User: The target is L-rhamnose mutarotase from Sphingomonas.

Target sequence: MTRALFALDLDNDPELIAAYEARHAPGSVWPEIVHDIRQRGYREMEIWRVANRLVMLAEIVPEGLTPSAPELQPIIDQWESEMDAYQRPIASGSPKWLPMTRIFALDEQPAA

Starting nanobody, numbered sequentially: EVQLVESGGGLVQAGGSLRLSCVASGIALNDIGMAWYRQPPGNERDWVATINDDGTFYADSVKGRFTVSRDNAKNTLYLQMNSLEPEDTATYYCWDSLRSIWGQGTLVTVSS

This is the structural model for those sequences.
């Protein structure tokens, strides 16, 4: 099981932030999107916010992710297009969800 | 311009070896997972191997014969294929799991 963290910014507009959160409330995410997330190999996924910064925490099966089924791609594209109204990628020319680097792990430290 | 370009395919006799390369441009190879897939003629794409921060993973049909590796300095993913069998005949693709980007593919033909 691989743990991964990603970062993404929202437009720093309180109304857009609230709308983004409403789009992710229980039952609000399109069923095809939830199905795609699970099918690709995500076993856990949470999105957390502070100010306009999002952090996604994910647990991925040991074999890694698989591609989305081709028949789901049109609705995935539509969902992502609608999310563009809220999101402000941290870096240009990179994925929206930017992978984070772990710089410290307590269990990698010597016993004290 | 972001792309993955595979090379190293060709015709080889059963029992032979080939090394495939996938050069990434416009992006760095990601640590979440880089993978090889293959598509036999007239069939669907099948997973072959994945490399991520947790290690390397292989489909049962290729374990012990294929090795996935990467060279970050050259921004290149490799697939070393040994003891090739006619059933290994396919177009081989590399896949960036983070960006969901495919290469164009390189054809491997194994003759008996």
């Amino acid at each position: 099981m691989t743990r991964a963290l990603f970062a993404l910014d929202l437009d720093n507009d309180p109304e857009l932030i609230a709308a983004y959160e409403a789009r992710h409330a229980p039952g609000s995410v399109w069923p095809e999107i939830v199905h795609d997330i699970r099918q690709r190999g995500y076993r856990e996924m949470e999105i957390w916010r502070v100010a306009n910064r999002l952090v996604m925490l994910a647990e991925i099966v040991p074999e890694g992710l698989t591609p989305s089924a081709p028949e789901l791609q049109p609705i995935i594209d539509q969902w992502e297009s609608e999310m563009d109204a809220y999101q402000r990628p941290i870096a240009s020319g990179s994925p929206k969800w930017l992978p984070m680097t772990r710089i410290f792990a307590l269990d990698e430290q010597p016993a004290a | 311009e972001v792309q993955l370009v595979e090379s190293g395919g060709g015709l080889v006799q059963a029992g032979g070896s080939l090394r495939l390369s996938c050069v990434a441009s416009g992006i760095a190879l990601n640590d979440i997972g880089m993978a090889w897939y293959r598509q036999p003629p007239g069939n669907e794409r099948d997973w072959v191997a994945t490399i991520n921060d947790d290690g390397t993973f292989y489909a049962d049909s290729v374990k012990g014969r294929f090795t996935v590796s990467r060279d970050n300095a050259k921004n290149t993913l490799y697939l070393q294929m040994n003891s090739l069998e006619p059933e290994d005949t396919a177009t081989y693709y590399c896949w960036d799991s983070l960006r969901s980007i495919w290469g164009q593919g390189t054809l491997v033909t194994v003759s008996s």

Reply: All structures and outcomes here are computed, with each design judged at its predicted interface rather than measured.

User: In the binder's CDR2, Asp54 hydrogen-bonds to the target's Thr2. What does D54T do?

Reply: It is expected to help, and this mutant becomes the current lead. Thr54 rests against Thr2 without the hydrogen bond, and the binder's Phe57 gains contact with target Glu63. A small, uncharged side chain may be easier to bury here than a carboxylate.

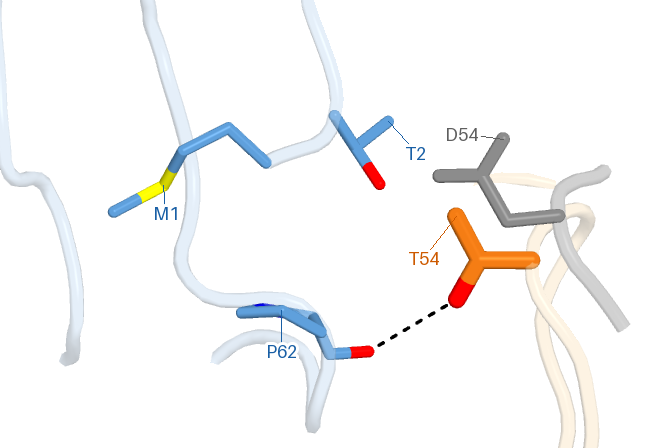
D54T near target Met1, Thr2 and Pro62, with the old side chain gray, the new one orange and target residues blue. Throughout, dashed lines are the polar contacts of just the one model drawn; the text goes by what most predictions agree on, which may be fewer bonds.

User: What about D53H, T54M and W95F together? Binder Asp53 grazes target Thr2, Thr54 lies against it, and Trp95 in CDR3 covers target Leu65, Thr66 and Pro67.

Reply: The combination is predicted to be very harmful. No reliable binding arrangement emerges, so there are no new contacts to read. Shrinking the broad tryptophan ring could matter, but no mutation is isolated.

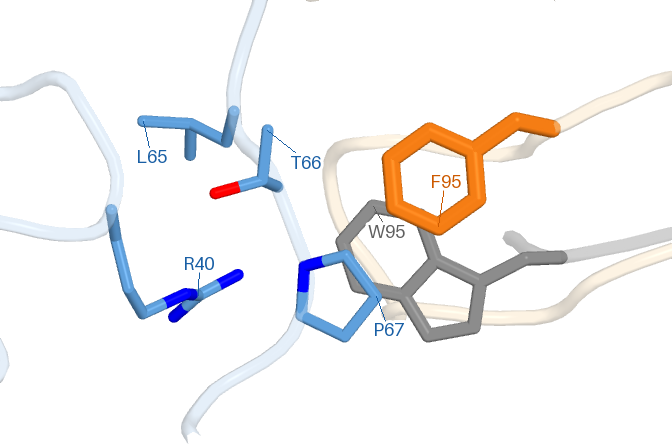
W95F beside target Arg40, Leu65, Thr66 and Pro67.

User: And T54E, F57Y and S97I? Binder Thr54 meets target Thr2, Phe57 meets Pro62 and Glu63, and Ser97 only brushes Arg40 and Leu65.

Reply: This mutant is far inferior by the score, and its placement on the target is uncertain. Restoring a negative charge at 54 is one possible cause, inseparable here from the other changes.

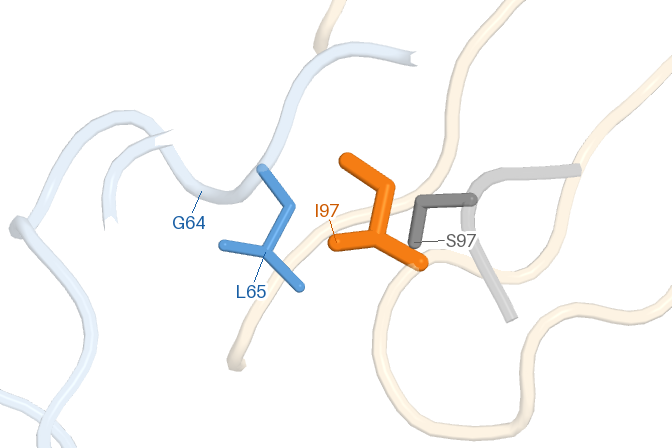
S97I beside target Gly64 and Leu65.

User: Suppose Ser97, the CDR3 residue skimming target Arg40 and Leu65, changes alone, as S97Y.

Reply: Predicted affinity is much higher, making this the current lead. Tyr97 lies against target Gly64 and Leu65. Nearby, binder Arg99 gains target Pro99, while binder Leu98 loses Pro95. Glycine leaves the backbone exposed, so a flat ring can probably cover it and the neighboring leucine as serine cannot.

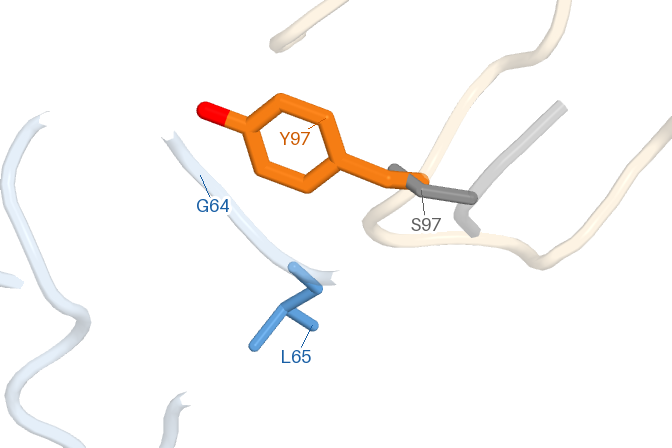
S97Y beside target Gly64 and Leu65.

User: How do T54L, R99N and S100D fare? Binder Thr54 touches target Thr2, Arg99 touches Pro95 and Pro99, and Ser100 has no consistent partner.

Reply: Together they are expected to enhance affinity, and the current lead takes all three. Leu54 contacts target Met1 and Pro62, Asn99 keeps Pro99, and Asp100 remains unengaged. The binder's framework Tyr37 gains a hydrogen bond to the target's Leu65 backbone, and Leu98 reaches target Ala4. Leucine plausibly suits its nonpolar neighbors, though the credit belongs to the set.

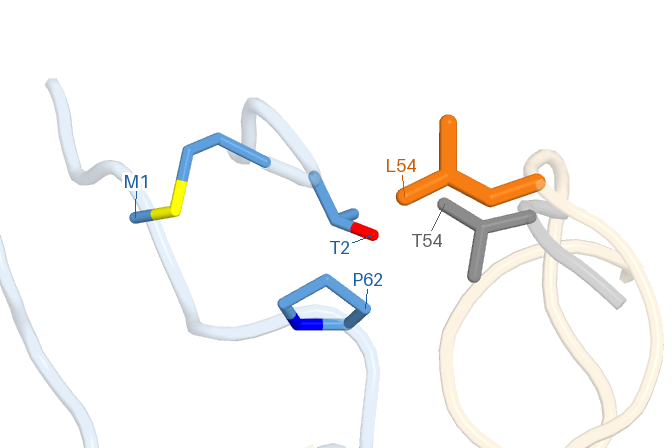
T54L among target Met1, Thr2 and Pro62.

User: Binder Phe57 in CDR2 leans on target Pro62. What happens with F57N?

Reply: Predicted affinity is about the same, and Phe57 stays. Asn57 makes only glancing contact with target Pro62 and Glu63, suggesting that the ring contributes little.

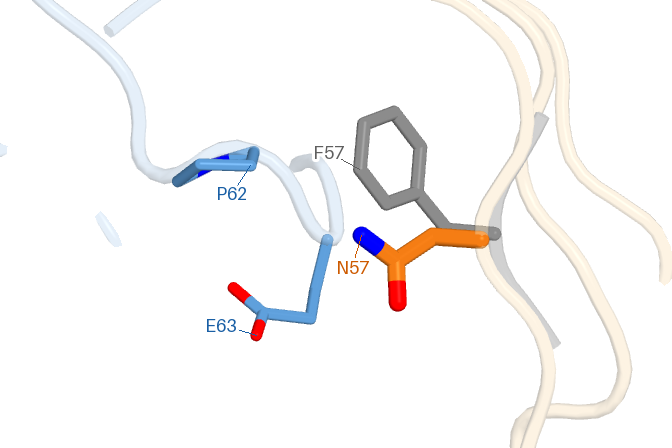
F57N beside target Pro62 and Glu63.

User: Binder Asn99 touches target Pro99. What about reverting it with N99R?

Reply: That is predicted to be harmless but no improvement, so Asn99 remains. Arg99 reaches both target Pro95 and Pro99, and binder Leu54 picks up Thr2. The earlier gain therefore probably came from T54L, S100D or both.

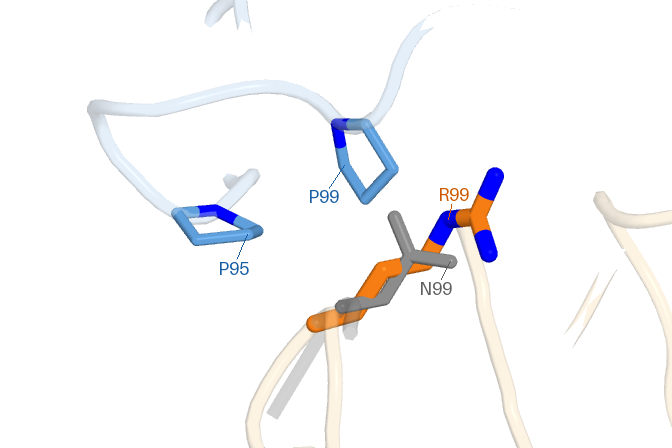
N99R beside target Pro95 and Pro99.

User: And the reversion Y97S, where the binder's ring covers target Gly64 and Leu65?

Reply: It is expected to reduce affinity sharply. Ser97 scarcely reaches target Arg40 and Leu65. Binder Tyr37 loses its hydrogen bond to Leu65, and binder Trp47 and Thr50 lose their packing against Glu63, although Asn99 gains target Pro95. The tyrosine seems to help seat this whole target loop against the nanobody.

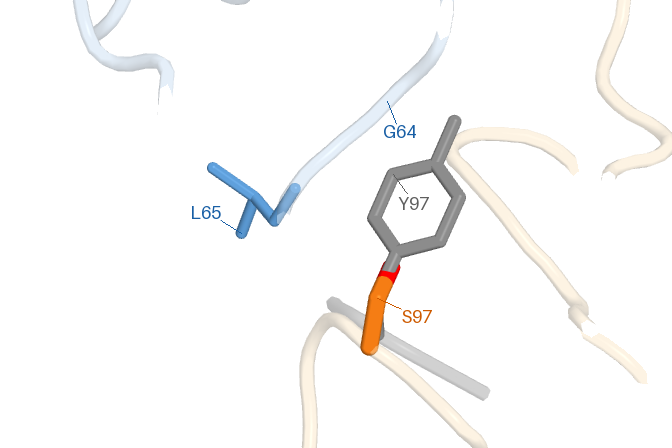
Y97S beside target Gly64 and Leu65.

User: In CDR1, binder Ile32 just grazes target Thr2. What does I32G do?

Reply: The score is essentially unchanged, and Ile32 is kept. Gly32 has no lasting target contact, while binder Leu54 gains Thr2. The isoleucine appears too peripheral to matter much.

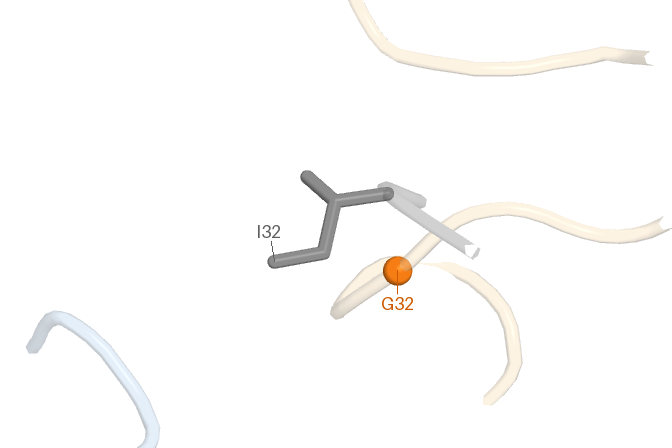
I32G, with no target residue close enough to be drawn.

User: Consider D53T, F57D and W95Y. Binder Asp53 hydrogen-bonds to target Thr2, Phe57 touches Pro62, and Trp95 spans Leu65, Thr66 and Pro67.

Reply: These are expected to hurt badly, and the complex cannot be modelled with confidence. A lost hydrogen bond, a new charge near target Glu63 or a smaller ring at 95 could each contribute.

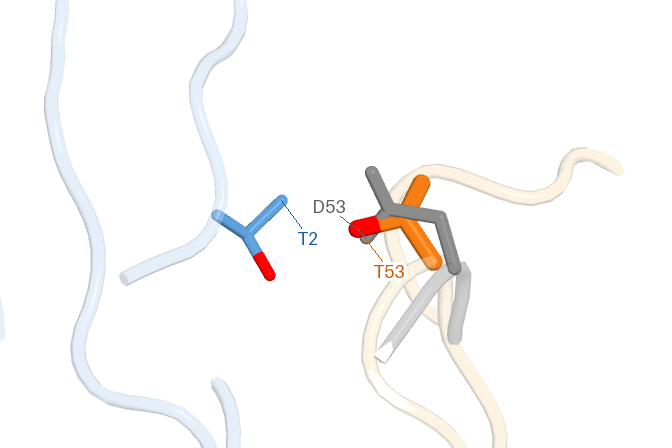
D53T near target Thr2, with the mutant laid onto the current lead's pose.

User: What about L54D, Y97Q and N99Y? Binder Leu54 contacts target Met1 and Pro62, Tyr97 contacts Gly64 and Leu65, and Asn99 contacts Pro99.

Reply: Predicted affinity is far lower. Asp54 retains only Pro62, and Tyr99 touches Pro95 and Pro99. Gln97 keeps both partners and even hydrogen-bonds to the Leu65 backbone. Yet binder Tyr37 loses its own bond there, and Trp47 and Thr50 stop packing against target Glu63. The resemblance to Y97S suggests glutamine cannot replace the ring, though Asp54 or Tyr99 may share the blame.

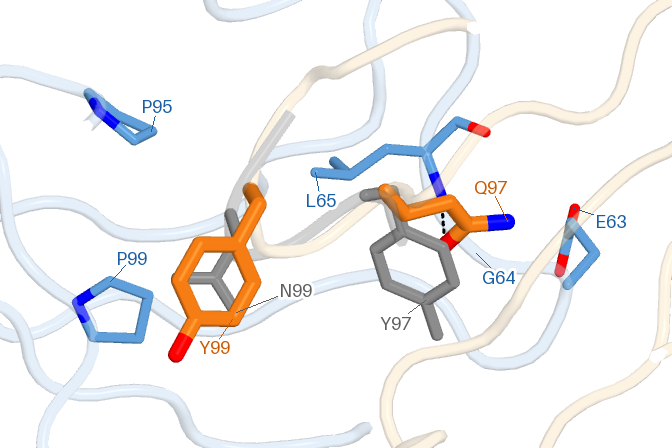
Y97Q and N99Y with target Glu63, Gly64, Leu65, Pro95 and Pro99.

User: How does F57Y do alone, given binder Phe57's contact with target Pro62?

Reply: It is predicted to be neutral, leaving the current lead in place. Tyr57 still meets Pro62, binder Leu54 trades Pro62 for target Thr2, and binder Asn52 also gains Thr2. The hydroxyl apparently adds nothing useful.

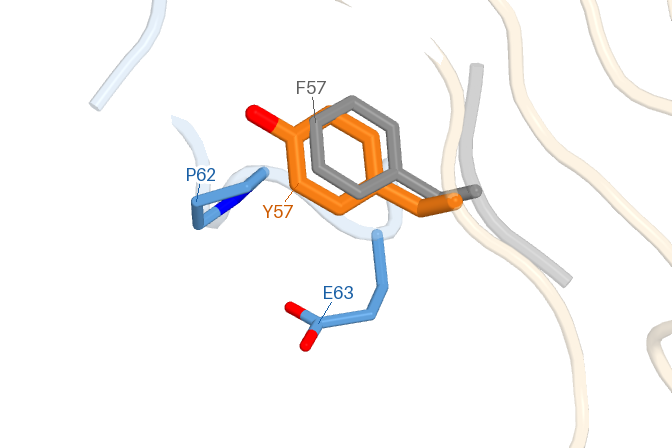
F57Y beside target Pro62 and Glu63.

User: Take D53Y, Y97T and N99T. Binder Asp53 bonds to target Thr2, Tyr97 covers Gly64 and Leu65, and Asn99 meets Pro99.

Reply: By the score, this mutant is greatly inferior. The binder shifts, with Tyr53 touching and hydrogen-bonding to Thr2, Thr99 meeting Pro95 and Pro99, and Thr97 only skimming Arg40 and Leu65. Binder Tyr37 and Thr50 lose their hydrogen bonds to the target backbone, and Trp47 loses Glu63. Removing the ring at 97 is again a likely contributor, though not isolated.

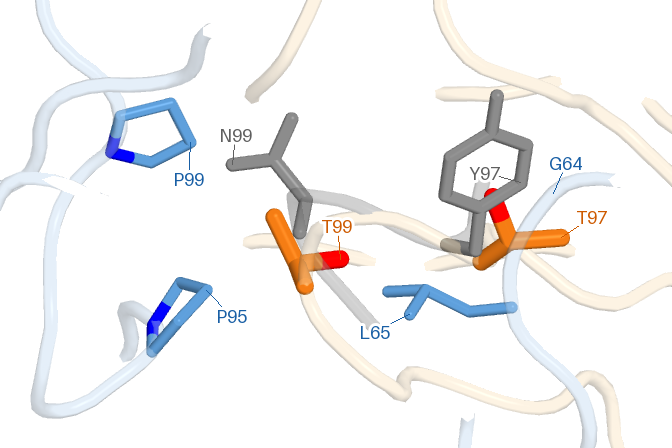
N99T and Y97T with target Gly64, Leu65, Pro95 and Pro99.

User: What of T50W, F57Y and W95F? Binder Thr50 in CDR2 sits against target Glu63 and hydrogen-bonds to its backbone. Phe57 touches Pro62, and Trp95 covers Leu65 through Pro67.

Reply: The set is expected to hurt severely, and yields no dependable docking. Since F57Y alone is tolerated, suspicion falls on the added bulk at 50, the smaller ring at 95, or both.

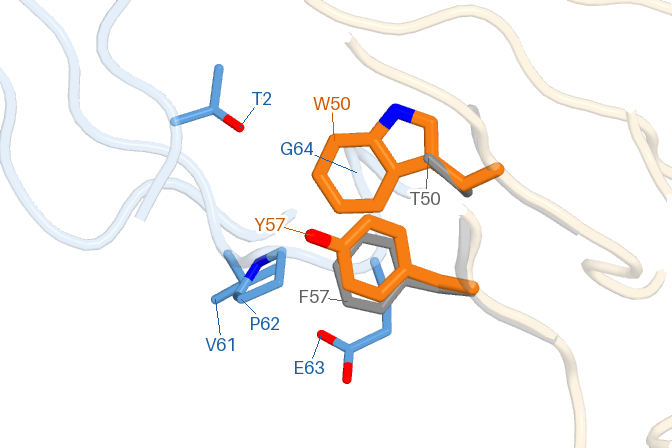
T50W and F57Y near target Thr2 and Val61 through Gly64, with the mutant laid onto the current lead's pose.

User: And L54E, F57Y and Y97I? Binder Leu54 meets target Met1 and Pro62, Phe57 meets Pro62, and Tyr97 meets Gly64 and Leu65.

Reply: Predicted affinity is much lower, with no trustworthy model of the complex. A charge beside nonpolar residues at 54 and the missing ring at 97 are both plausible causes, which this mutant cannot separate.

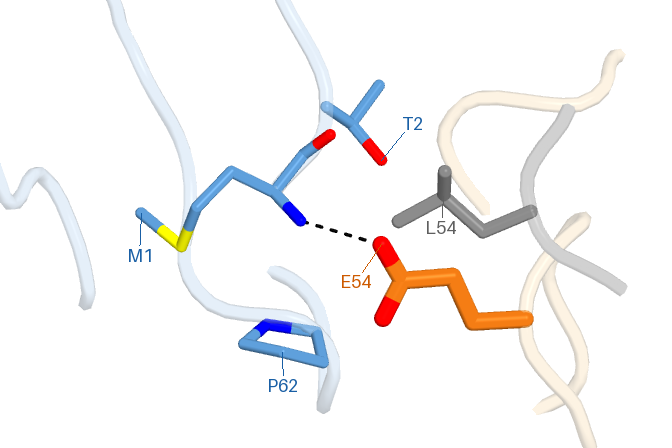
L54E among target Met1, Thr2 and Pro62.

User: What does T50H do by itself, where binder Thr50 touches target Glu63 and bonds to its backbone?

Reply: It is predicted to be highly harmful. The binder no longer has a well-defined placement. Threonine's short hydroxyl-bearing side chain probably fits close to the target backbone, where a larger ring would crowd the loop and disrupt the hydrogen bond.

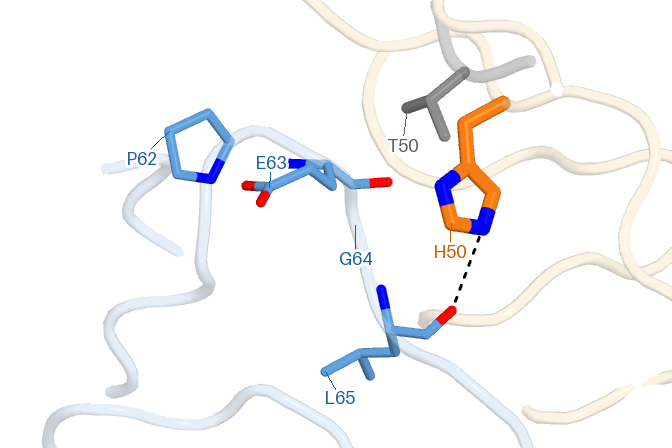
T50H beside target Pro62, Glu63, Gly64 and Leu65.

User: Binder Leu98 in CDR3 nestles against target Ala4, Phe6 and Pro99. What about L98F?

Reply: The mutation is expected to reduce affinity. Phe98 keeps those partners and adds target Ile60, but binder Tyr37 loses its hydrogen bond to Leu65, and Leu54 loses target Met1. The larger ring may fill this hydrophobic patch at the expense of the fit elsewhere.

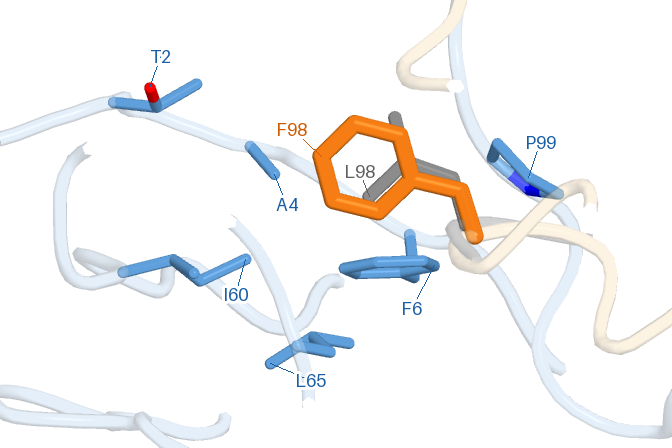
L98F among target Thr2, Ala4, Phe6, Ile60, Leu65 and Pro99.

User: And F57I, replacing the binder ring that rests on target Pro62?

Reply: Predicted affinity hardly moves, so Phe57 is retained. Ile57 contacts target Pro62 and Glu63. With asparagine and tyrosine also tolerated, this position seems undemanding.

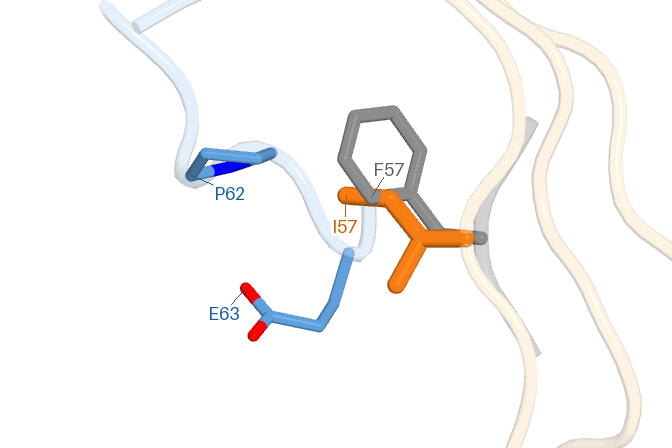
F57I beside target Pro62 and Glu63.

User: Which design comes out best overall?

Reply: The current lead, which differs from the start by D54L, S97Y, R99N and S100D. It is far superior to the starting nanobody by the score, and its interface is predicted with confidence.

Final sequence: EVQLVESGGGLVQAGGSLRLSCVASGIALNDIGMAWYRQPPGNERDWVATINDLGTFYADSVKGRFTVSRDNAKNTLYLQMNSLEPEDTATYYCWDYLNDIWGQGTLVTVSS

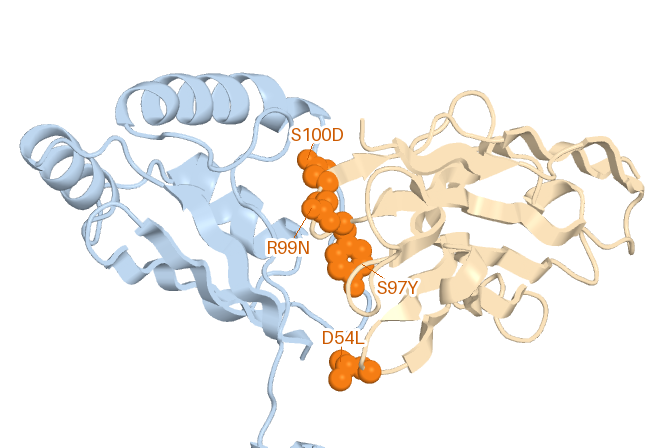
The final complex, with the target pale blue, the binder pale orange and side chains that differ from the start as orange spheres.

User: What does this target want from a binder?

Reply: The predictions favor a close fit along the target loop from Pro62 to Pro67. The clearest preferences in the binder are tyrosine at 97, covering Gly64 and Leu65, and the small threonine at 50, hydrogen-bonding to the Glu63 backbone. Binder Tyr37 and Asn52 add backbone hydrogen bonds, while Trp47, Trp95 and Trp102 supply broad aromatic surfaces. None of those five is tested alone, but every mutant replacing Trp95 fares poorly.

Beside the loop, the predictions favor leucine at binder position 98, against target Ala4, Phe6 and Pro99, and an uncharged residue at 54, with leucine reaching target Met1 and Pro62. Binder Asp53 bonds to target Thr2, though its importance is not isolated. Binder positions 32, 57 and 99 tolerate the single substitutions tried.

The predictions argue against losing the ring at 97, adding bulk at 50 or 98 and, less firmly, placing an acid at 54. Extra contacts bring no expected benefit when the hold on the target loop suffers.